Tuning a nanobody against a DNA repair methyltransferase

The target is methylated-DNA--protein-cysteine methyltransferase from Leotiomyceta, possibly one domain of it: MHDPQRVYTHLLCIPAGAVTSYAILARQLSSSPRAVGGALRKNPYAPKVPCHRVIAANGFVGGFMGDWQKAPSGINQSKKLDLLKAEGVDFTPEGKLIEKEHVWFKGPWKR

The starting nanobody, numbered sequentially along its chain: DVQLVESGGGLVQPGGSLRLSCAASESISSFPLLAWYRQGPGEQRELVAVILSDLPSDYADSVKGRFTISRDNAKNMVYLLMSNLRPEDTAVYYCNRGPGEPWGQGTQVTVSS

This is the structural model for those sequences.
């Protein structure tokens, strides 16, 4: 059983205006992208604990391509996009990240 | 809307101790998240310590065992007790409700012999 607290505390490293991927976050936690995705979807502290700042490694806003639907955290894909846009992170209409300098969070991570 | 004002920083010798304070402009009893961050010279801001709801406090590995975050809901205060300070702890320290929230001015901690 995974401890979602570690996921949530790592999210606190990511500032507004930056994003990370499920794969990168999973690597920081010595976990899998699937386990990380589960904890993010269940995040009861959204949006203060910024699960919306985690996107797919290929730059799509959803976790996997089919993950456009509402997450259990109450953050649906539309709200995720709105939160990111308010933070200066933009996506194409197809949901692909528009790359800007420093948009991909490089650390420092908690560990 | 909520203002968090940091204080208690100063110049300390290595091995010394300080307690940082964070005064909130409203009740913190309902805040699910309170954290301390720090930013050293030329560095990006990094997470130091966090209280997340009713969960045990968590810390950056570099400060674990030396720093303690706590809260006093009655006084609307968050604290960071720092002990066994090292030169690499030199930074401006900030308290915050999450990394998307406005930052205060912070409080400078300088550890130097």

All structures and outcomes here come from a prediction model, not from measurement, and real binding may differ.

Is predicted binding diminished in the L52N variant? Result: yes, greatly. L52, in the binder's CDR2, rests against target Y45. With asparagine, the model cannot place the nanobody reliably. A polar amide is probably a poor substitute for leucine beside that aromatic ring. The starting sequence remains the working design.

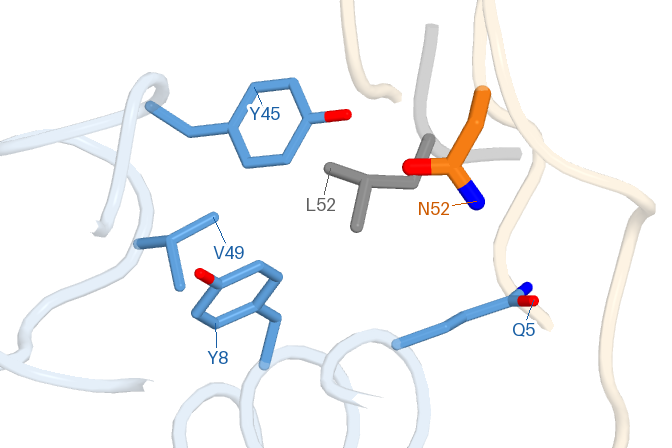
L52N overlaid on the earlier pose near target Q5, Y8, Y45 and V49, with the old side chain gray, the new one orange and target residues blue. These views use one predicted model apiece and draw its polar contacts as dashes; the discussion ignores those that don't recur across predictions.

Does L52V reduce predicted binding? Result: yes, sharply. Valine is hydrophobic too, yet no dependable complex emerges. It is shorter than leucine, so reaching target Y45 may matter as much as being nonpolar. L52 stays.

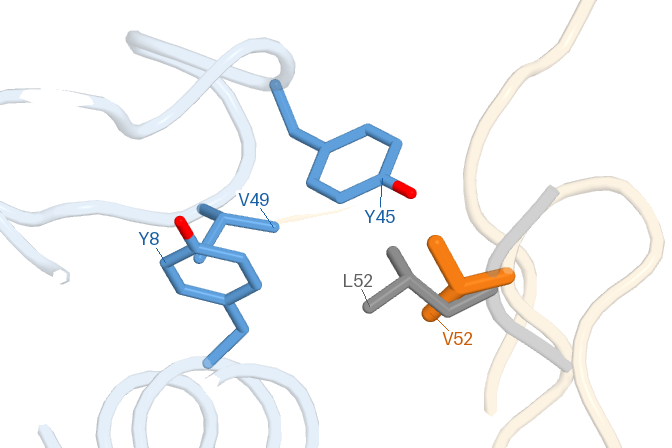
L52V overlaid on the earlier pose near target Y8, Y45 and V49.

Is L52F a gain, a loss or neutral for predicted binding? Result: a gain. Phenylalanine keeps the contact with target Y45 and also reaches Q5 and Y8 on a target helix. The salt bridge to target K110 passes from binder D58 to D61. The larger ring plausibly fills space that leucine leaves open, and L52F enters the working design.

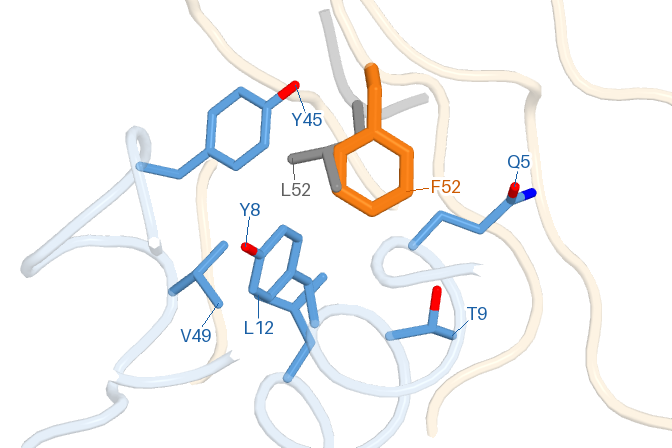
L52F among target Q5, Y8, T9, L12, Y45 and V49.

Is predicted binding diminished in the L33R and D58S double variant? Result: yes, severely. In the working design, CDR1's L33 touches target L12, and CDR2's D58 hydrogen bonds to target T9. The variant has no trustworthy placement. Arginine may be unwelcome near target L12 and K48, or serine too short for T9, but their effects cannot be separated. Neither is kept.

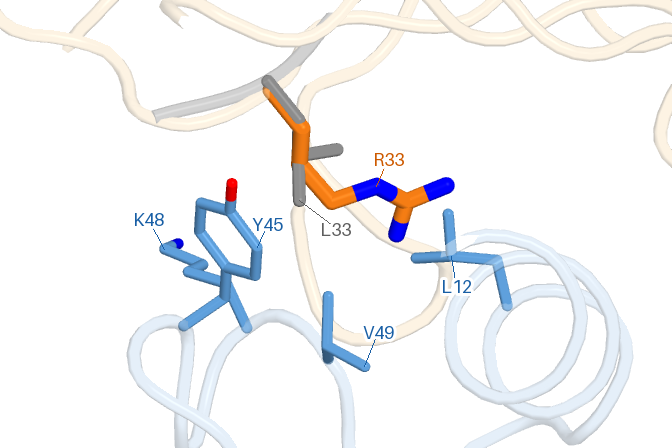
L33R overlaid on the earlier pose near target L12, Y45, K48 and V49.

Does L33Y reduce predicted binding? Result: yes, it does. Tyrosine still touches target L12, adds K48 and V49, and hydrogen bonds to the K48 backbone, while binder P99 loses target P50. Its bulk may disturb the neighboring CDR3, so extra contacts need not mean a better fit. The replacement is dropped.

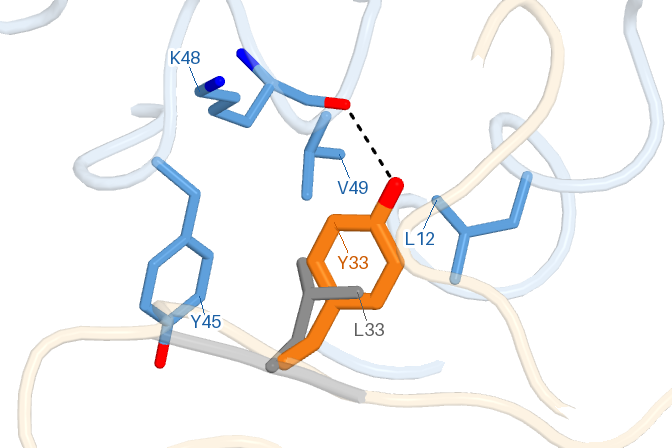
L33Y beside target L12, Y45, K48 and V49.

Is L33P a gain, a loss or neutral for predicted binding? Result: a gain. Proline gives up target L12 for Y45 and V49. Binder P32 shifts from target Y45 to K48, and binder P99 trades target P50 for P15. A compact, rigid residue may seat CDR1 better against this target loop. L33P is carried forward.

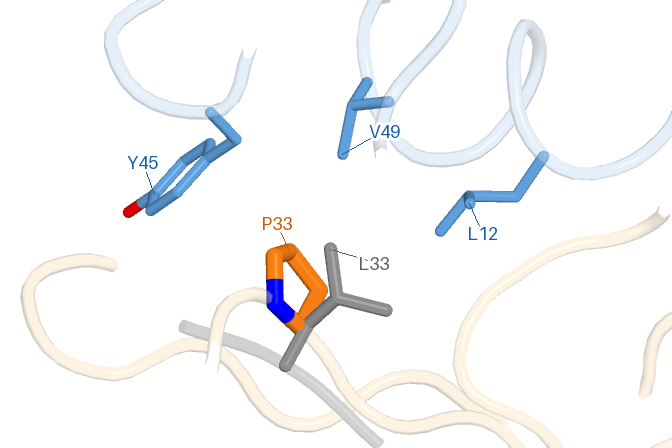
L33P beside target L12, Y45 and V49.

Is predicted binding diminished when D58F is paired with R97K? Result: yes, it is. Phenylalanine lies against target T9 and K110 but cannot make aspartate's hydrogen bond to T9. In CDR3, R97 sits near the like charge of target K48, which lysine only grazes. Binder F52 and L55 both lose target Y45. That may be the cost, though neither replacement can be blamed alone. Both are discarded.

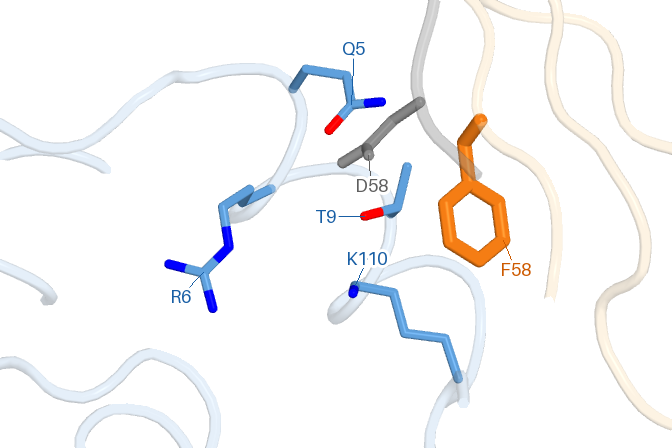
D58F near target Q5, R6, T9 and K110.

Does P32N together with S53T reduce predicted binding? Result: no, it increases it. In CDR1, proline 32 touches target K48, whereas asparagine lies against Y45. In CDR2, serine 53 brushes target Y45, and threonine makes no lasting contact. Binder D58 regains its salt bridge to target K110, and binder P99 returns to target P50. The loops may settle more favorably, but the credit belongs to the pair, and both join the working design.

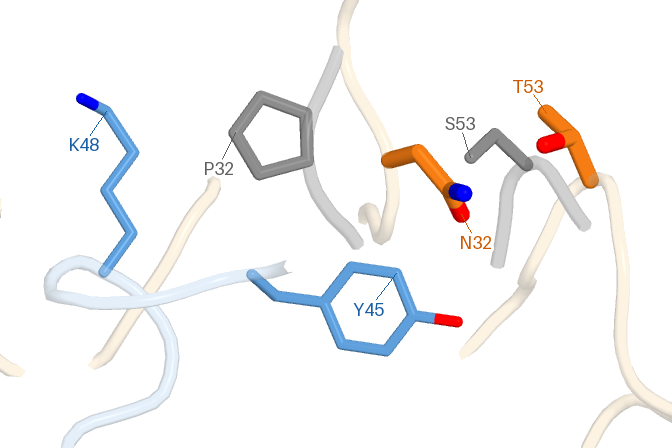
P32N and S53T with target Y45 and K48.

Is P99S a gain, a loss or neutral for predicted binding? Result: about neutral. P99, in CDR3, nestles against target L12, I14 and P50. Serine keeps L12 and hydrogen bonds to target R53 and the I14 backbone, while binder E46 and E101 lose touch with target P108 and K48, respectively. The new polar bonds seem to offset the lost packing. P99 stays.

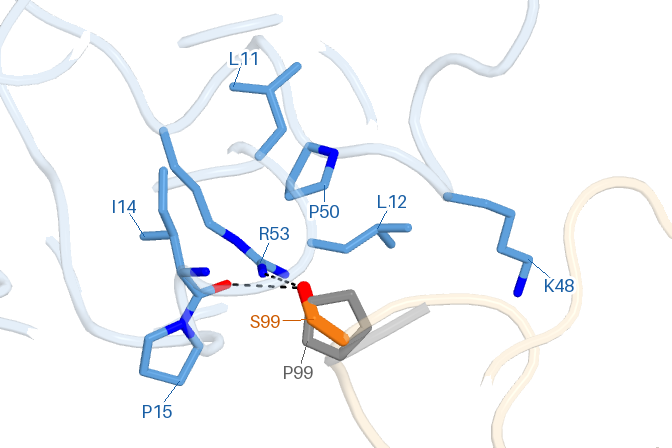
P99S among target L12, I14, P50 and R53.

Is predicted binding diminished in the D58E variant? Result: no, it is enhanced. Aspartate hydrogen bonds to target T9 and forms a salt bridge with K110. Glutamate gives up both and hydrogen bonds to target Q5, still touching T9. Its extra methylene may let it meet the helix more comfortably, and binder D61 still pairs with target K110. D58E goes into the working design.

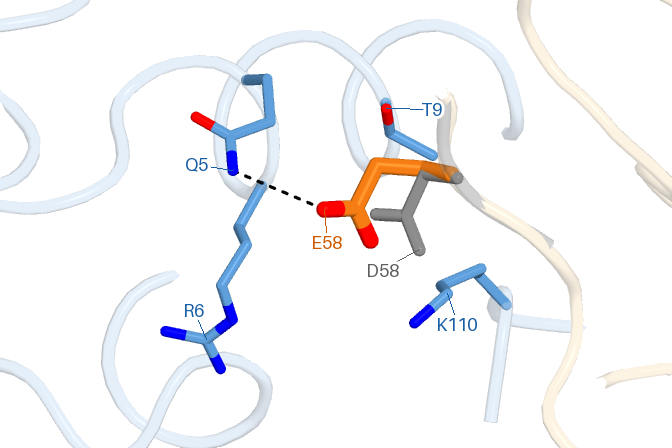
D58E near target Q5, R6, T9 and K110.

Does P99L combined with E101R reduce predicted binding? Result: yes, drastically. The model finds no reliable arrangement after these CDR3 replacements. Leucine may crowd proline's niche by target L12, I14 and P50, while arginine puts a positive charge where glutamate touches target K48. Either could be responsible, and neither is kept.

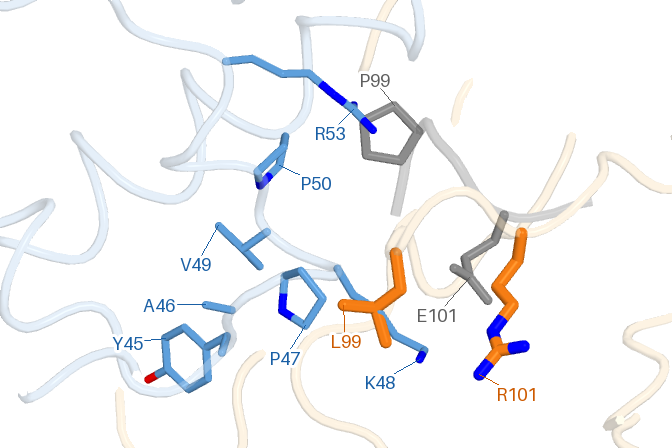
P99L and E101R overlaid on the earlier pose near target Y45, K48, V49, P50 and R53.

Is P99R a gain, a loss or neutral for predicted binding? Result: a large loss. The complex becomes too uncertain to read contacts from. Since proline and serine both fit, the site probably needs something small, and arginine also brings a positive charge toward target K48 and R53. The working design is unchanged.

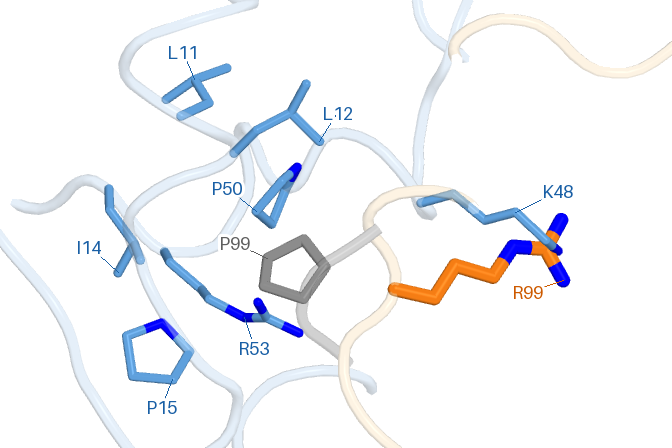
P99R overlaid on the earlier pose near target L12, I14, K48, P50 and R53.

Is predicted binding diminished in the N32I variant? Result: yes, greatly. Binder N32 lies against target Y45, and with isoleucine the model loses confidence in the docking. Proline is tolerated here earlier, so polarity alone is an unlikely explanation. The branched side chain may suit CDR1's shape poorly. N32 stays.

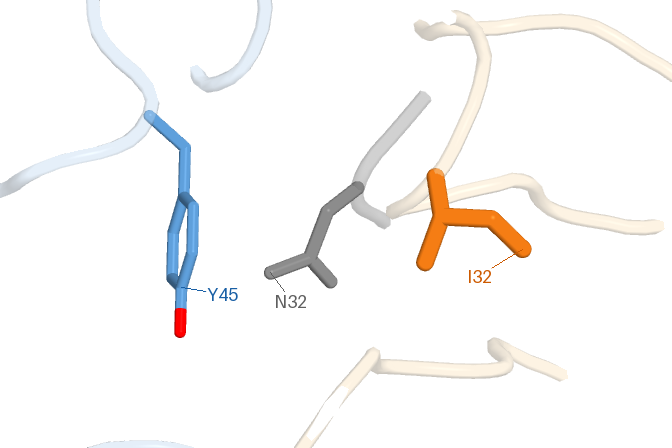
N32I overlaid on the earlier pose beside target Y45.

Does L34M together with D54G reduce predicted binding? Result: yes, sharply. CDR1's L34 has no consistent target contact, whereas CDR2's D54 hydrogen bonds to target Y45. Glycine cannot make that side-chain bond, and no credible complex is found. Methionine could also contribute from within the nanobody. Both replacements are set aside.

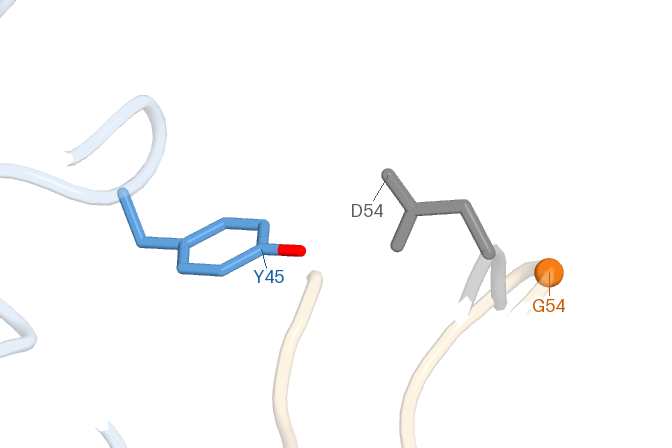
D54G overlaid on the earlier pose beside target Y45.

Is D54G alone a gain, a loss or neutral for predicted binding? Result: a large loss, even without L34M. The hydrogen bond to target Y45 disappears and the nanobody shifts, with binder E46, L47 and P56 losing target P108, C13 and Q5, respectively. Aspartate likely anchors CDR2, and glycine's flexibility may loosen the loop further. D54 stays.

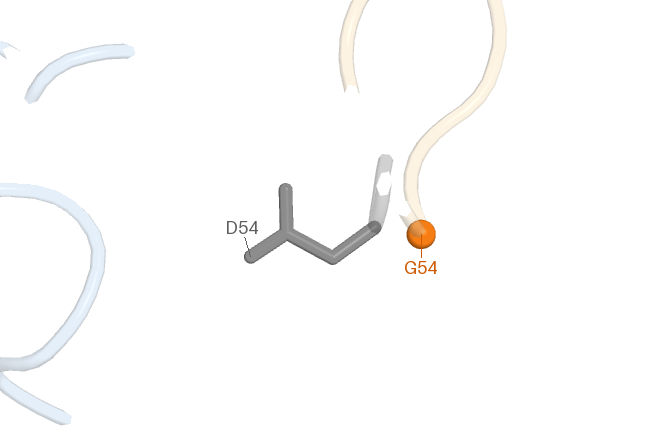
D54G with the old binder overlaid on the new pose, where no target residue is close enough to draw.

Is predicted binding diminished in the Y59D variant? Result: yes, it is. CDR2's Y59 makes a backbone hydrogen bond to target K110, while aspartate only skims that lysine despite its opposite charge. Binder L55 loses target Y8, and new hydrogen bonds from binder P56 and E58 to target Q5 and T9 do not compensate. Tyrosine may help hold its own backbone in position, and it stays.

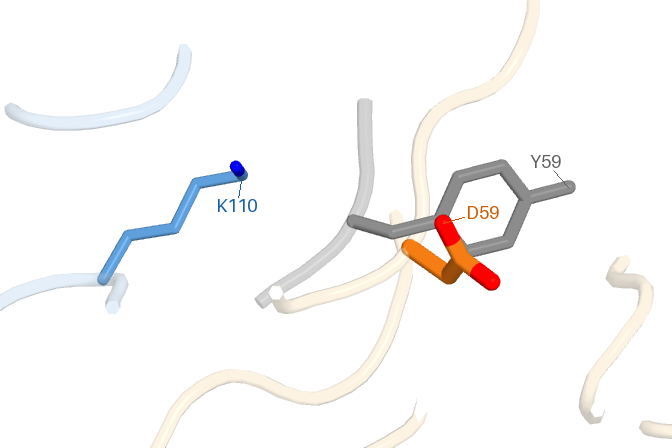
Y59D beside target K110.

The best design carries P32N, L33P, L52F, S53T and D58E. It is predicted to bind far better than the start, with a confidently modelled interface: DVQLVESGGGLVQPGGSLRLSCAASESISSFNPLAWYRQGPGEQRELVAVIFTDLPSEYADSVKGRFTISRDNAKNMVYLLMSNLRPEDTAVYYCNRGPGEPWGQGTQVTVSS

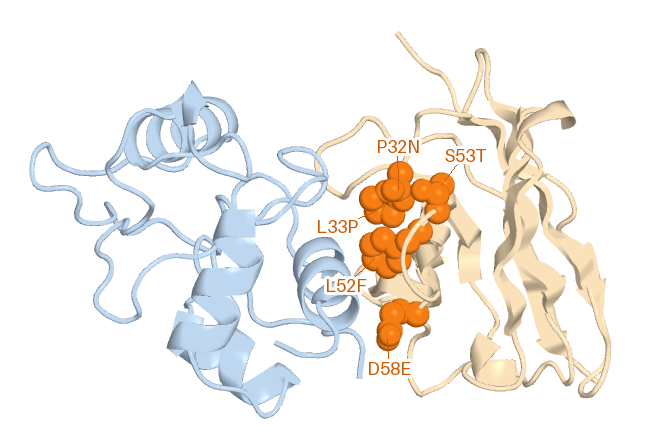
The whole final complex, with the target pale blue, the binder pale orange and side chains that differ from the start as orange spheres.

The predictions favor a binder that covers the target's helix from Q5 to C13 and the loop around Y45. At binder position 52, that means an aromatic ring spanning target Q5, Y8 and Y45, rather than a shorter or polar side chain. Target Y45 also gathers binder N32, P33 and L55, along with a hydrogen bond from D54 that is best preserved. Position 33 does better with compact proline than with tyrosine, position 32 should avoid isoleucine, and position 58 favors glutamate reaching target Q5.

Binder L47 and V50 provide nonpolar cover for target T9 and L12, and binder Y37 bonds to the L12 backbone, though none of these three is varied here. Target K110 is held by the backbone of binder Y59 and the charge of D61. Position 99 favors a small residue, proline or serine, beside target L12 and I14. Every variant that adds an arginine near target K48 is predicted to fare far worse, although only P99R tests one alone.